# Reading a minibinder interface on a bacterial AsnC-type protein

The target is a bacterial HTH asnC-type domain-containing protein: MTPLDDTDRELIALLRDDGRATVAALAARLKVARGTVQNRMARLQREGVIVGYTVRLKPQIEAHRIRALMNIAVDGNGGDAVLKALRGHPHVTALYTTNGRWDIVAELQAESLEAFDRVLSAIRLISGIASSETSLLLSIHKL

The starting design is a 64-residue helical minibinder: SMKEELRRALRRALRVGLYNEAAPALLARIDKISEEQAKAWAKDAEEYTREQERARGGGPAESQ

The predicted pose of the binder on its target:
Amino acid sequence: MTPLDDTDRELIALLRDDGRATVAALAARLKVARGTVQNRMARLQREGVIVGYTVRLKPQIEAHRIRALMNIAVDGNGGDAVLKALRGHPHVTALYTTNGRWDIVAELQAESLEAFDRVLSAIRLISGIASSETSLLLSIHKL
Amino acid sequence: SMKEELRRALRRALRVGLYNEAAPALLARIDKISEEQAKAWAKDAEEYTREQERARGGGPAESQ
């Protein structure tokens, strides 16, 4: 995998801000030729640095979704087993190891109350969790 | 209010053994739930609970 240089990092930052920015606009901002932008984008995609693009929706369009963060403290040597179980779960949309009094943070998303209830029930059955705290993500104030 | 509708729907579901994990989590913060979320989740809970009650009550054992 080719290391990222300053131009790659700035290109990525511009795309994070506007994924539909034109090659011409990107080239102007980066002060490089359009061909350079095209070649860099192709390489970043080919090497898997850019895995895809997505959209943000108005919160009202997704009002039915349930989103939550779960903080998890693990017992002793249970962390790897807990991470493996959570990684395999389809409604765990992000998973992090963290520092402090918690060991793991998981993002949860479900399309229905029944699916959310199943996710919580499944997590309750994972051995190696010493404690957990789930916070629902109810209102969005900044994306 | 839709928050009161959601509360009522979740309590009904709990009485019949449904949403044992999700309902407490939602009820704990029900005053923070938006009207749109409450409407969507109340409808979801009412429909699912009715379906589950119908499935239980429609069995042959009721005829005996």
């Amino acid at each position: 995998m080719t290391p990222l240089d300053d131009t790659d990092r700035e290109l990525i930052a511009l795309l994070r801000d506007d994924g539909r920015a034109t090659v011409a606009a990107l080239a102007a901002r980066l002060k490089v030729a359009r061909g350079t932008v095209q070649n860099r984008m192709a390489r970043l995609q080919r090497e898997g640095v850019i895995v895809g693009y997505t959209v943000r929706l108005k919160p009202q369009i997704e009002a039915h979704r349930i989103r939550a963060l779960m903080n998890i403290a693990v017992d002793g040597n249970g962390g790897d087993a807990v991470l493996k179980a959570l990684r395999g779960h389809p409604h765990v949309t992000a998973l992090y190891t963290t520092n402090g009094r918690w060991d793991i943070v998981a993002e949860l998303q479900a399309e229905s109350l029944e699916a959310f209830d199943r996710v919580l029930s499944a997590i309750r059955l994972i051995s190696g969790i010493a404690s957990s705290e789930t916070s629902l993500l109810l209102s969005i104030h900044k994306l | 209010s839709m928050k009161e509708e959601l509360r009522r729907a979740l309590r009904r579901a709990l009485r019949v053994g449904l949403y044992n994990e999700a309902a407490p989590a939602l009820l704990a913060r029900i005053d923070k739930i938006s009207e749109e979320q409450a409407k969507a989740w109340a409808k979801d809970a009412e429909e699912y609970t009715r379906e589950q009650e119908r499935a239980r009550g429609g069995g042959p054992a009721e005829s005996q």

The site centers on a target helix carrying L113, E114, F116, D117, L120, S121 and R124. Beside it lie strand residues I66, T134 and L136, and loop residues including A63, H64 and L138. The binder meets this surface with its second and third helices and the loops leading into them.

All structures and outcomes here are computed, so better and worse describe predicted interfaces rather than measured affinities. Each mutant is built on the best design so far and compared with it.

## The third helix and the first loop

Variant E36H comes out level with the start in predicted affinity. On the binder's third helix, E36 only grazes target A63, while histidine rests against target Q60. Binder D44 also loses its hydrogen bond to the target backbone. The replacement is not kept.

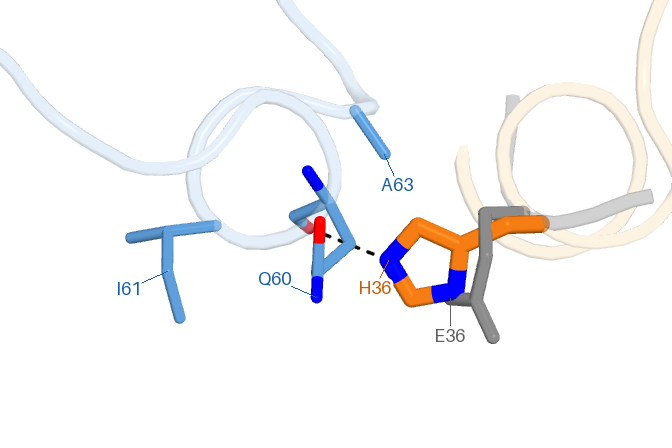
E36H near target Q60, I61 and A63, with the old side chain gray, the new one orange and target residues blue. The close-ups each come from a single predicted structure, whose polar contacts are dashed; only those that persist from model to model count as bonds in the text.

The outcome of E36V is no real change in predicted binding. Valine skims target A63 as glutamate does, and contacts shift elsewhere, mostly around binder Y19 and N20. Position 36 seems too peripheral for its chemistry to matter much, and the starting design stays.

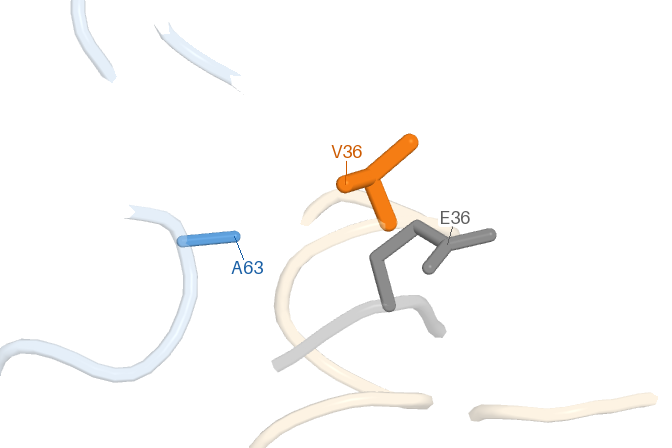
E36V beside target A63.

The consequence of E21K is weaker predicted binding. In the binder's first loop, E21 lies against target L120 and S121 and forms a salt bridge with R124. The lysine mutant has no reliable pose, but a positive charge facing arginine is a plausible problem. Glutamate stays.

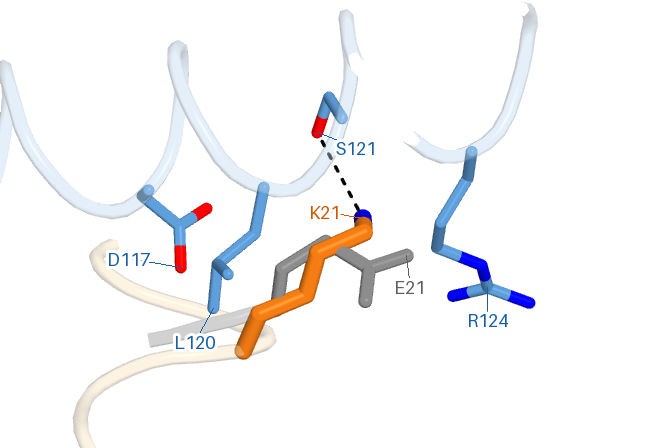
E21K with target D117, L120, S121 and R124.

Variant D44E brings a gain in predicted affinity. From the third helix, either acid hydrogen-bonds to the backbone of target L113, but glutamate also packs against S112 and L113, probably helped by its extra methylene. Although binder Y19 loses contact with target D117, this becomes the best design so far.

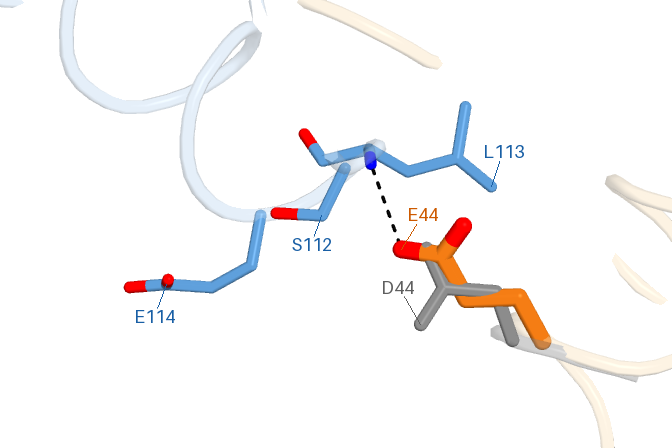
D44E beside target S112, L113 and E114.

The outcome of Y19L is a large loss of predicted binding. The loop tyrosine lies against target L113 and E114, and with leucine the binder cannot be placed confidently. In this background, the broad aromatic ring may help seat the loop. The mutant is set aside.

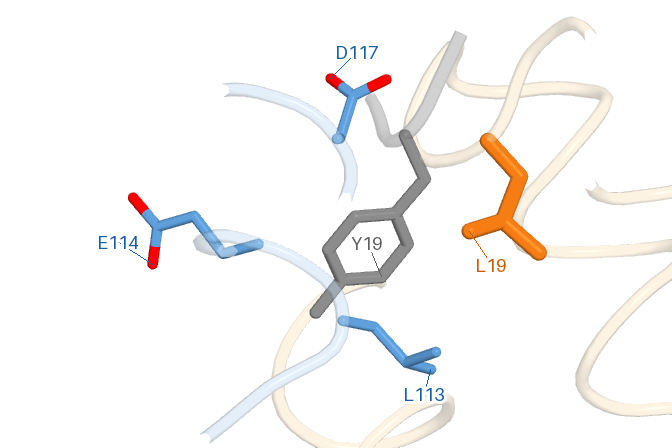
Y19L with target L113, E114 and D117.

## Around the target's leucines and D117

R29V strengthens predicted binding. On the second helix, arginine hardly reaches target L138, whereas valine packs against it, and a compact hydrocarbon plausibly suits that leucine better than a long, charged chain. Binder I33 and W41 lose their packing on L138, and W41 its hydrogen bond to target H64, yet V29 joins E44 in the best design so far.

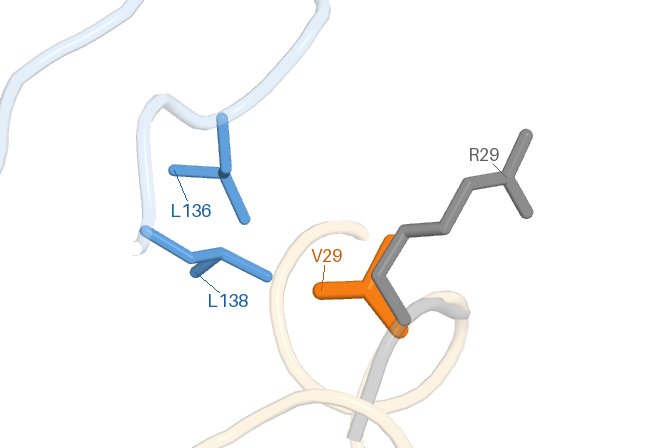
R29V beside target L136 and L138.

Combining E21K, Q37D and E44V gives a large drop in predicted affinity, with no dependable pose. The mutant removes the acids that engage target R124 and the L113 backbone, and adds one near target A63 and H64. E21K is unfavorable alone, but the share of each replacement is unknown. None is kept.

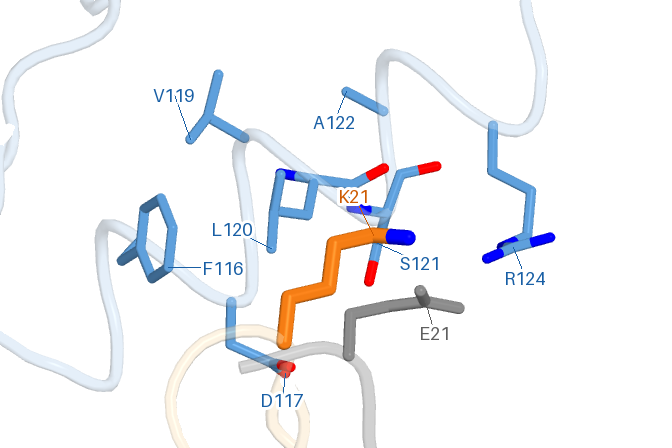
E21K from the combined mutant, overlaid on the earlier pose near target D117, L120, S121 and R124.

The outcome of A22D, L26S and K32R together is a large loss of predicted binding, and all are dropped. Binder A22 normally sits against target F116 and D117, L26 meets L136, and K32 brushes L138. With no trustworthy pose, repulsion between aspartates and lost hydrophobic packing are reasonable guesses.

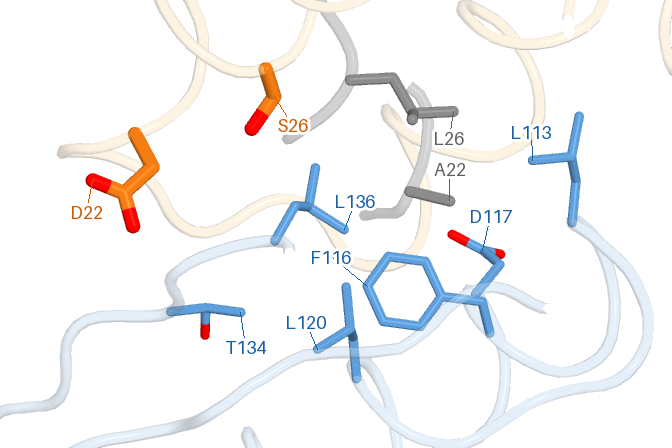
A22D and L26S overlaid on the earlier pose near target L113, F116, D117 and L136.

I33M preserves predicted binding. Either side chain in this binder loop only grazes target L138. Binder L26, V29 and W41 pick up packing on the target's leucines, but these contacts bring no clear advantage, so isoleucine stays.

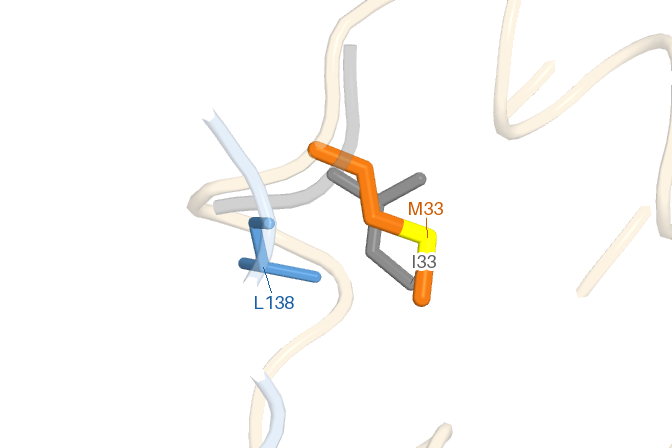
I33M beside target L138.

Variant A22N shows a steep fall in predicted affinity. At the start of the second helix, alanine fits against target F116 and D117 while its backbone hydrogen-bonds to D117. Asparagine leaves the pose uncertain, perhaps because it is too large for that close approach, and is not kept.

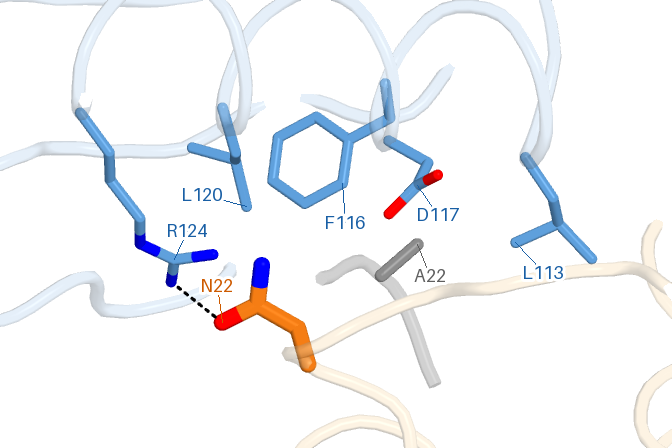
A22N with target L113, F116, D117 and L120.

The outcome of Y19L, A25L and E44D together is a gain in predicted binding. On the second helix, A25 scarcely reaches target F116 and L136, while leucine packs against both and T134. Binder L19 touches target L113 and D117, where tyrosine touches L113 and E114, and D44 keeps glutamate's contacts. Binder L26, V29 and I33 also gain packing.

Filling the space at 25 is the likeliest explanation, since Y19L alone fares badly and E44D undoes an earlier gain, but no mutant isolates A25L. All three replacements enter the best design so far, alongside V29.

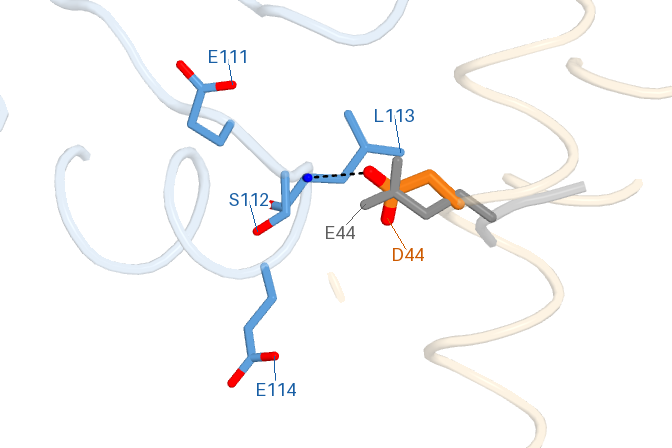
E44D beside target E111, S112, L113 and E114.

## The target loop at A63 and H64

The consequence of L26F, Q37W and A40N is much weaker predicted binding. Before the change, binder L26 meets target L113 and L136, Q37 touches A63 and hydrogen-bonds to the L138 backbone, and A40 rests on A63 and H64. Every replacement adds bulk, so crowding is possible, though no reliable pose shows where. None is retained.

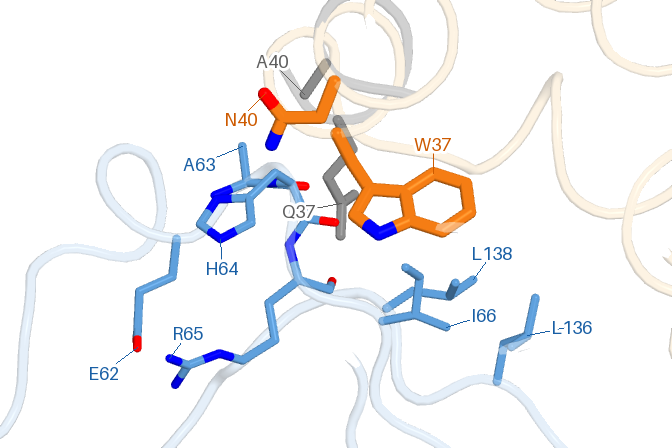
Q37W and A40N overlaid on the earlier pose near target A63, H64 and L138.

Variant W41Q suffers a large loss of predicted affinity and is set aside. This third-helix tryptophan spans target H64, I66 and L113 and hydrogen-bonds to the backbone of A63 and H64. Glutamine gives no convincing pose, presumably because its amide cannot replace the ring's broad packing surface.

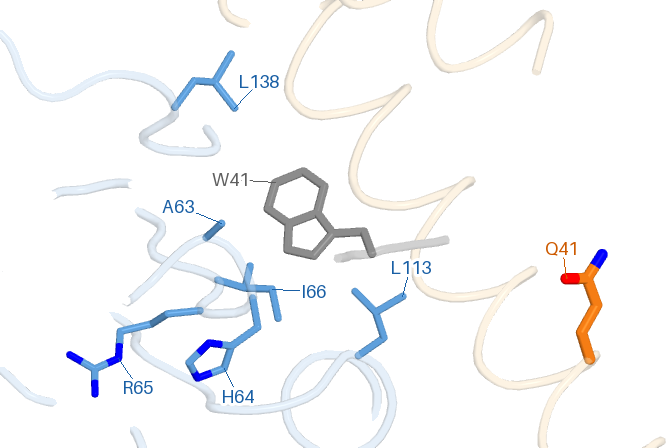
W41Q overlaid on the earlier pose near target A63, H64, I66 and L113.

## The target helix and its neighbors

The outcome of A22K is a large loss of predicted binding. Lysine keeps alanine's packing, reaches target L120, forms a salt bridge with D117 and hydrogen-bonds to S121. However, the backbone hydrogen bonds from binder residues 20, 21 and 22 to D117 disappear. New bonds from binder L19 and Y48 apparently cannot make up for that arrangement, and alanine stays.

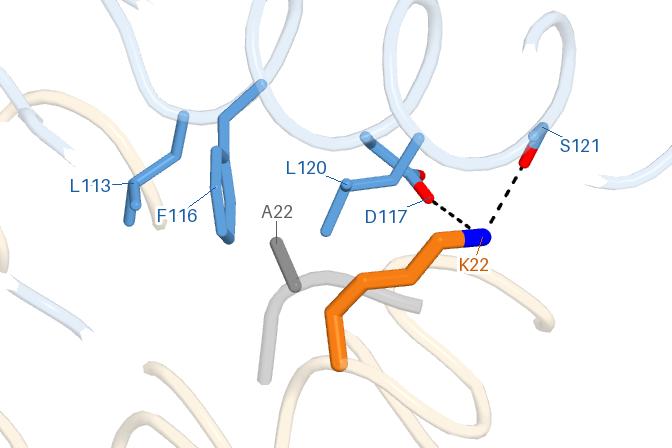
A22K with target F116, D117, L120 and S121.

Together, R15K, A22T and L25A weaken predicted binding and are not kept. Position 15, on the first helix, makes no steady target contact either way. Threonine keeps the backbone bond to target D117 and adds hydrogen bonding, but alanine at 25 gives up the packing on target F116, T134 and L136. Binder E21 and V29 lose some packing too. The smaller residue at 25 is a plausible cause, though threonine may contribute.

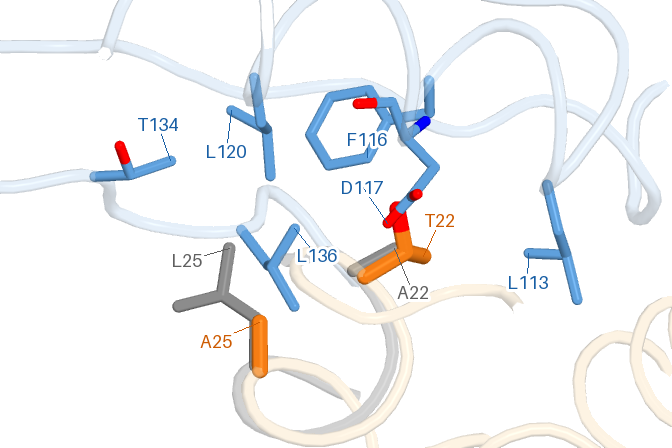
A22T and L25A with target F116, D117, T134 and L136.

Variant E21N holds predicted affinity about level. Asparagine keeps the backbone bond to target D117 and the packing on L120 and S121, and trades the R124 salt bridge for a hydrogen bond. A neutral polar partner for that arginine appears sufficient, although E21 remains in place.

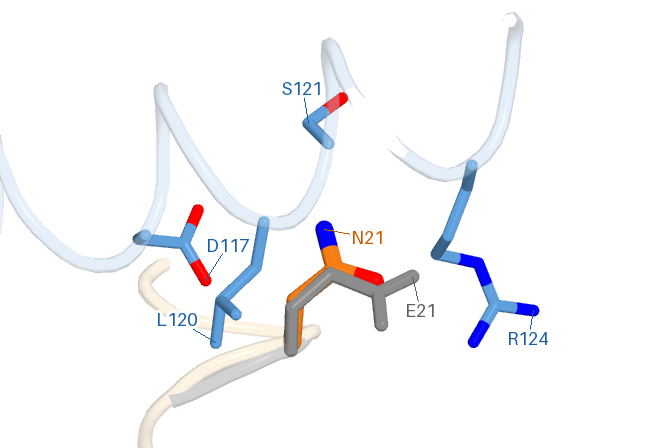
E21N with target D117, L120, S121 and R124.

The outcome of A40I is no real change in predicted binding. Isoleucine rests on target A63 and H64 as alanine does, while binder Q37 switches its hydrogen bond from target L138 to A63, and W41 loses contact with H64. This third-helix position seems able to accommodate some bulk without benefiting, so alanine stays.

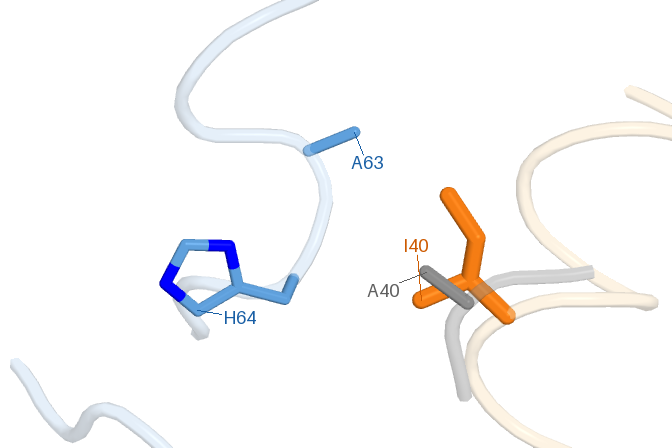
A40I beside target A63 and H64.

The consequence of A22T, L25A and Y48F is weaker predicted binding, and the mutant is dropped. On the third helix, phenylalanine keeps tyrosine's contact with target E114. Threonine again adds hydrogen bonds, while positions 25 and 29 lose packing around target L136. The repeated result points to the A22T and L25A pair without separating them.

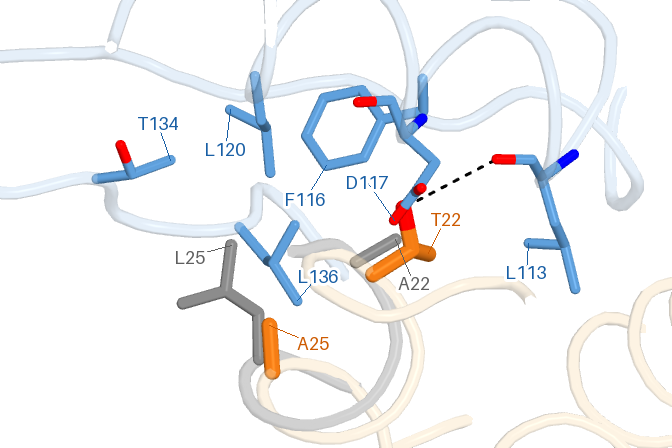
A22T and L25A near target L113, F116, D117, T134 and L136.

## The whole interface

The best design overall carries Y19L, A25L and R29V, with position 44 back at aspartate. Its modelled interface is confident, and its predicted binding is far better than the start's.

Its sequence is: SMKEELRRALRRALRVGLLNEAAPLLLAVIDKISEEQAKAWAKDAEEYTREQERARGGGPAESQ

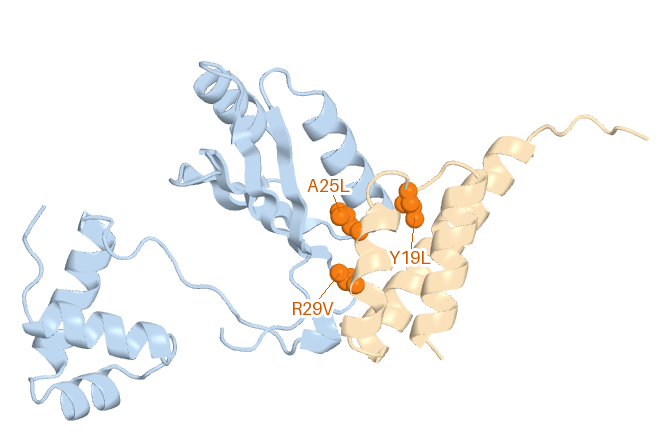
The final complex, with the target pale blue, the binder pale orange and side chains that differ from the start as orange spheres.

The predictions favor a binder whose backbone at positions 20 to 22 hydrogen-bonds to target D117, with a small alanine at 22 and glutamate or asparagine at 21 facing target R124. Along the second helix, they favor aliphatic side chains, with L25, L26 and V29 covering the target's F116, L113, L136 and L138. On the third, they favor tryptophan at 41 and an acid at 44 to meet the target's L113 backbone.

Binder positions 33, 36 and 40 tolerate the single replacements tried, while leucine at 19 fares well only in combination. The changes to avoid are a positive charge at 21, a larger or charged residue at 22, and loss of the ring at 41. Extra polar contacts appear to be a poor trade when they cost the backbone grip on target D117 or the hydrophobic packing beside it.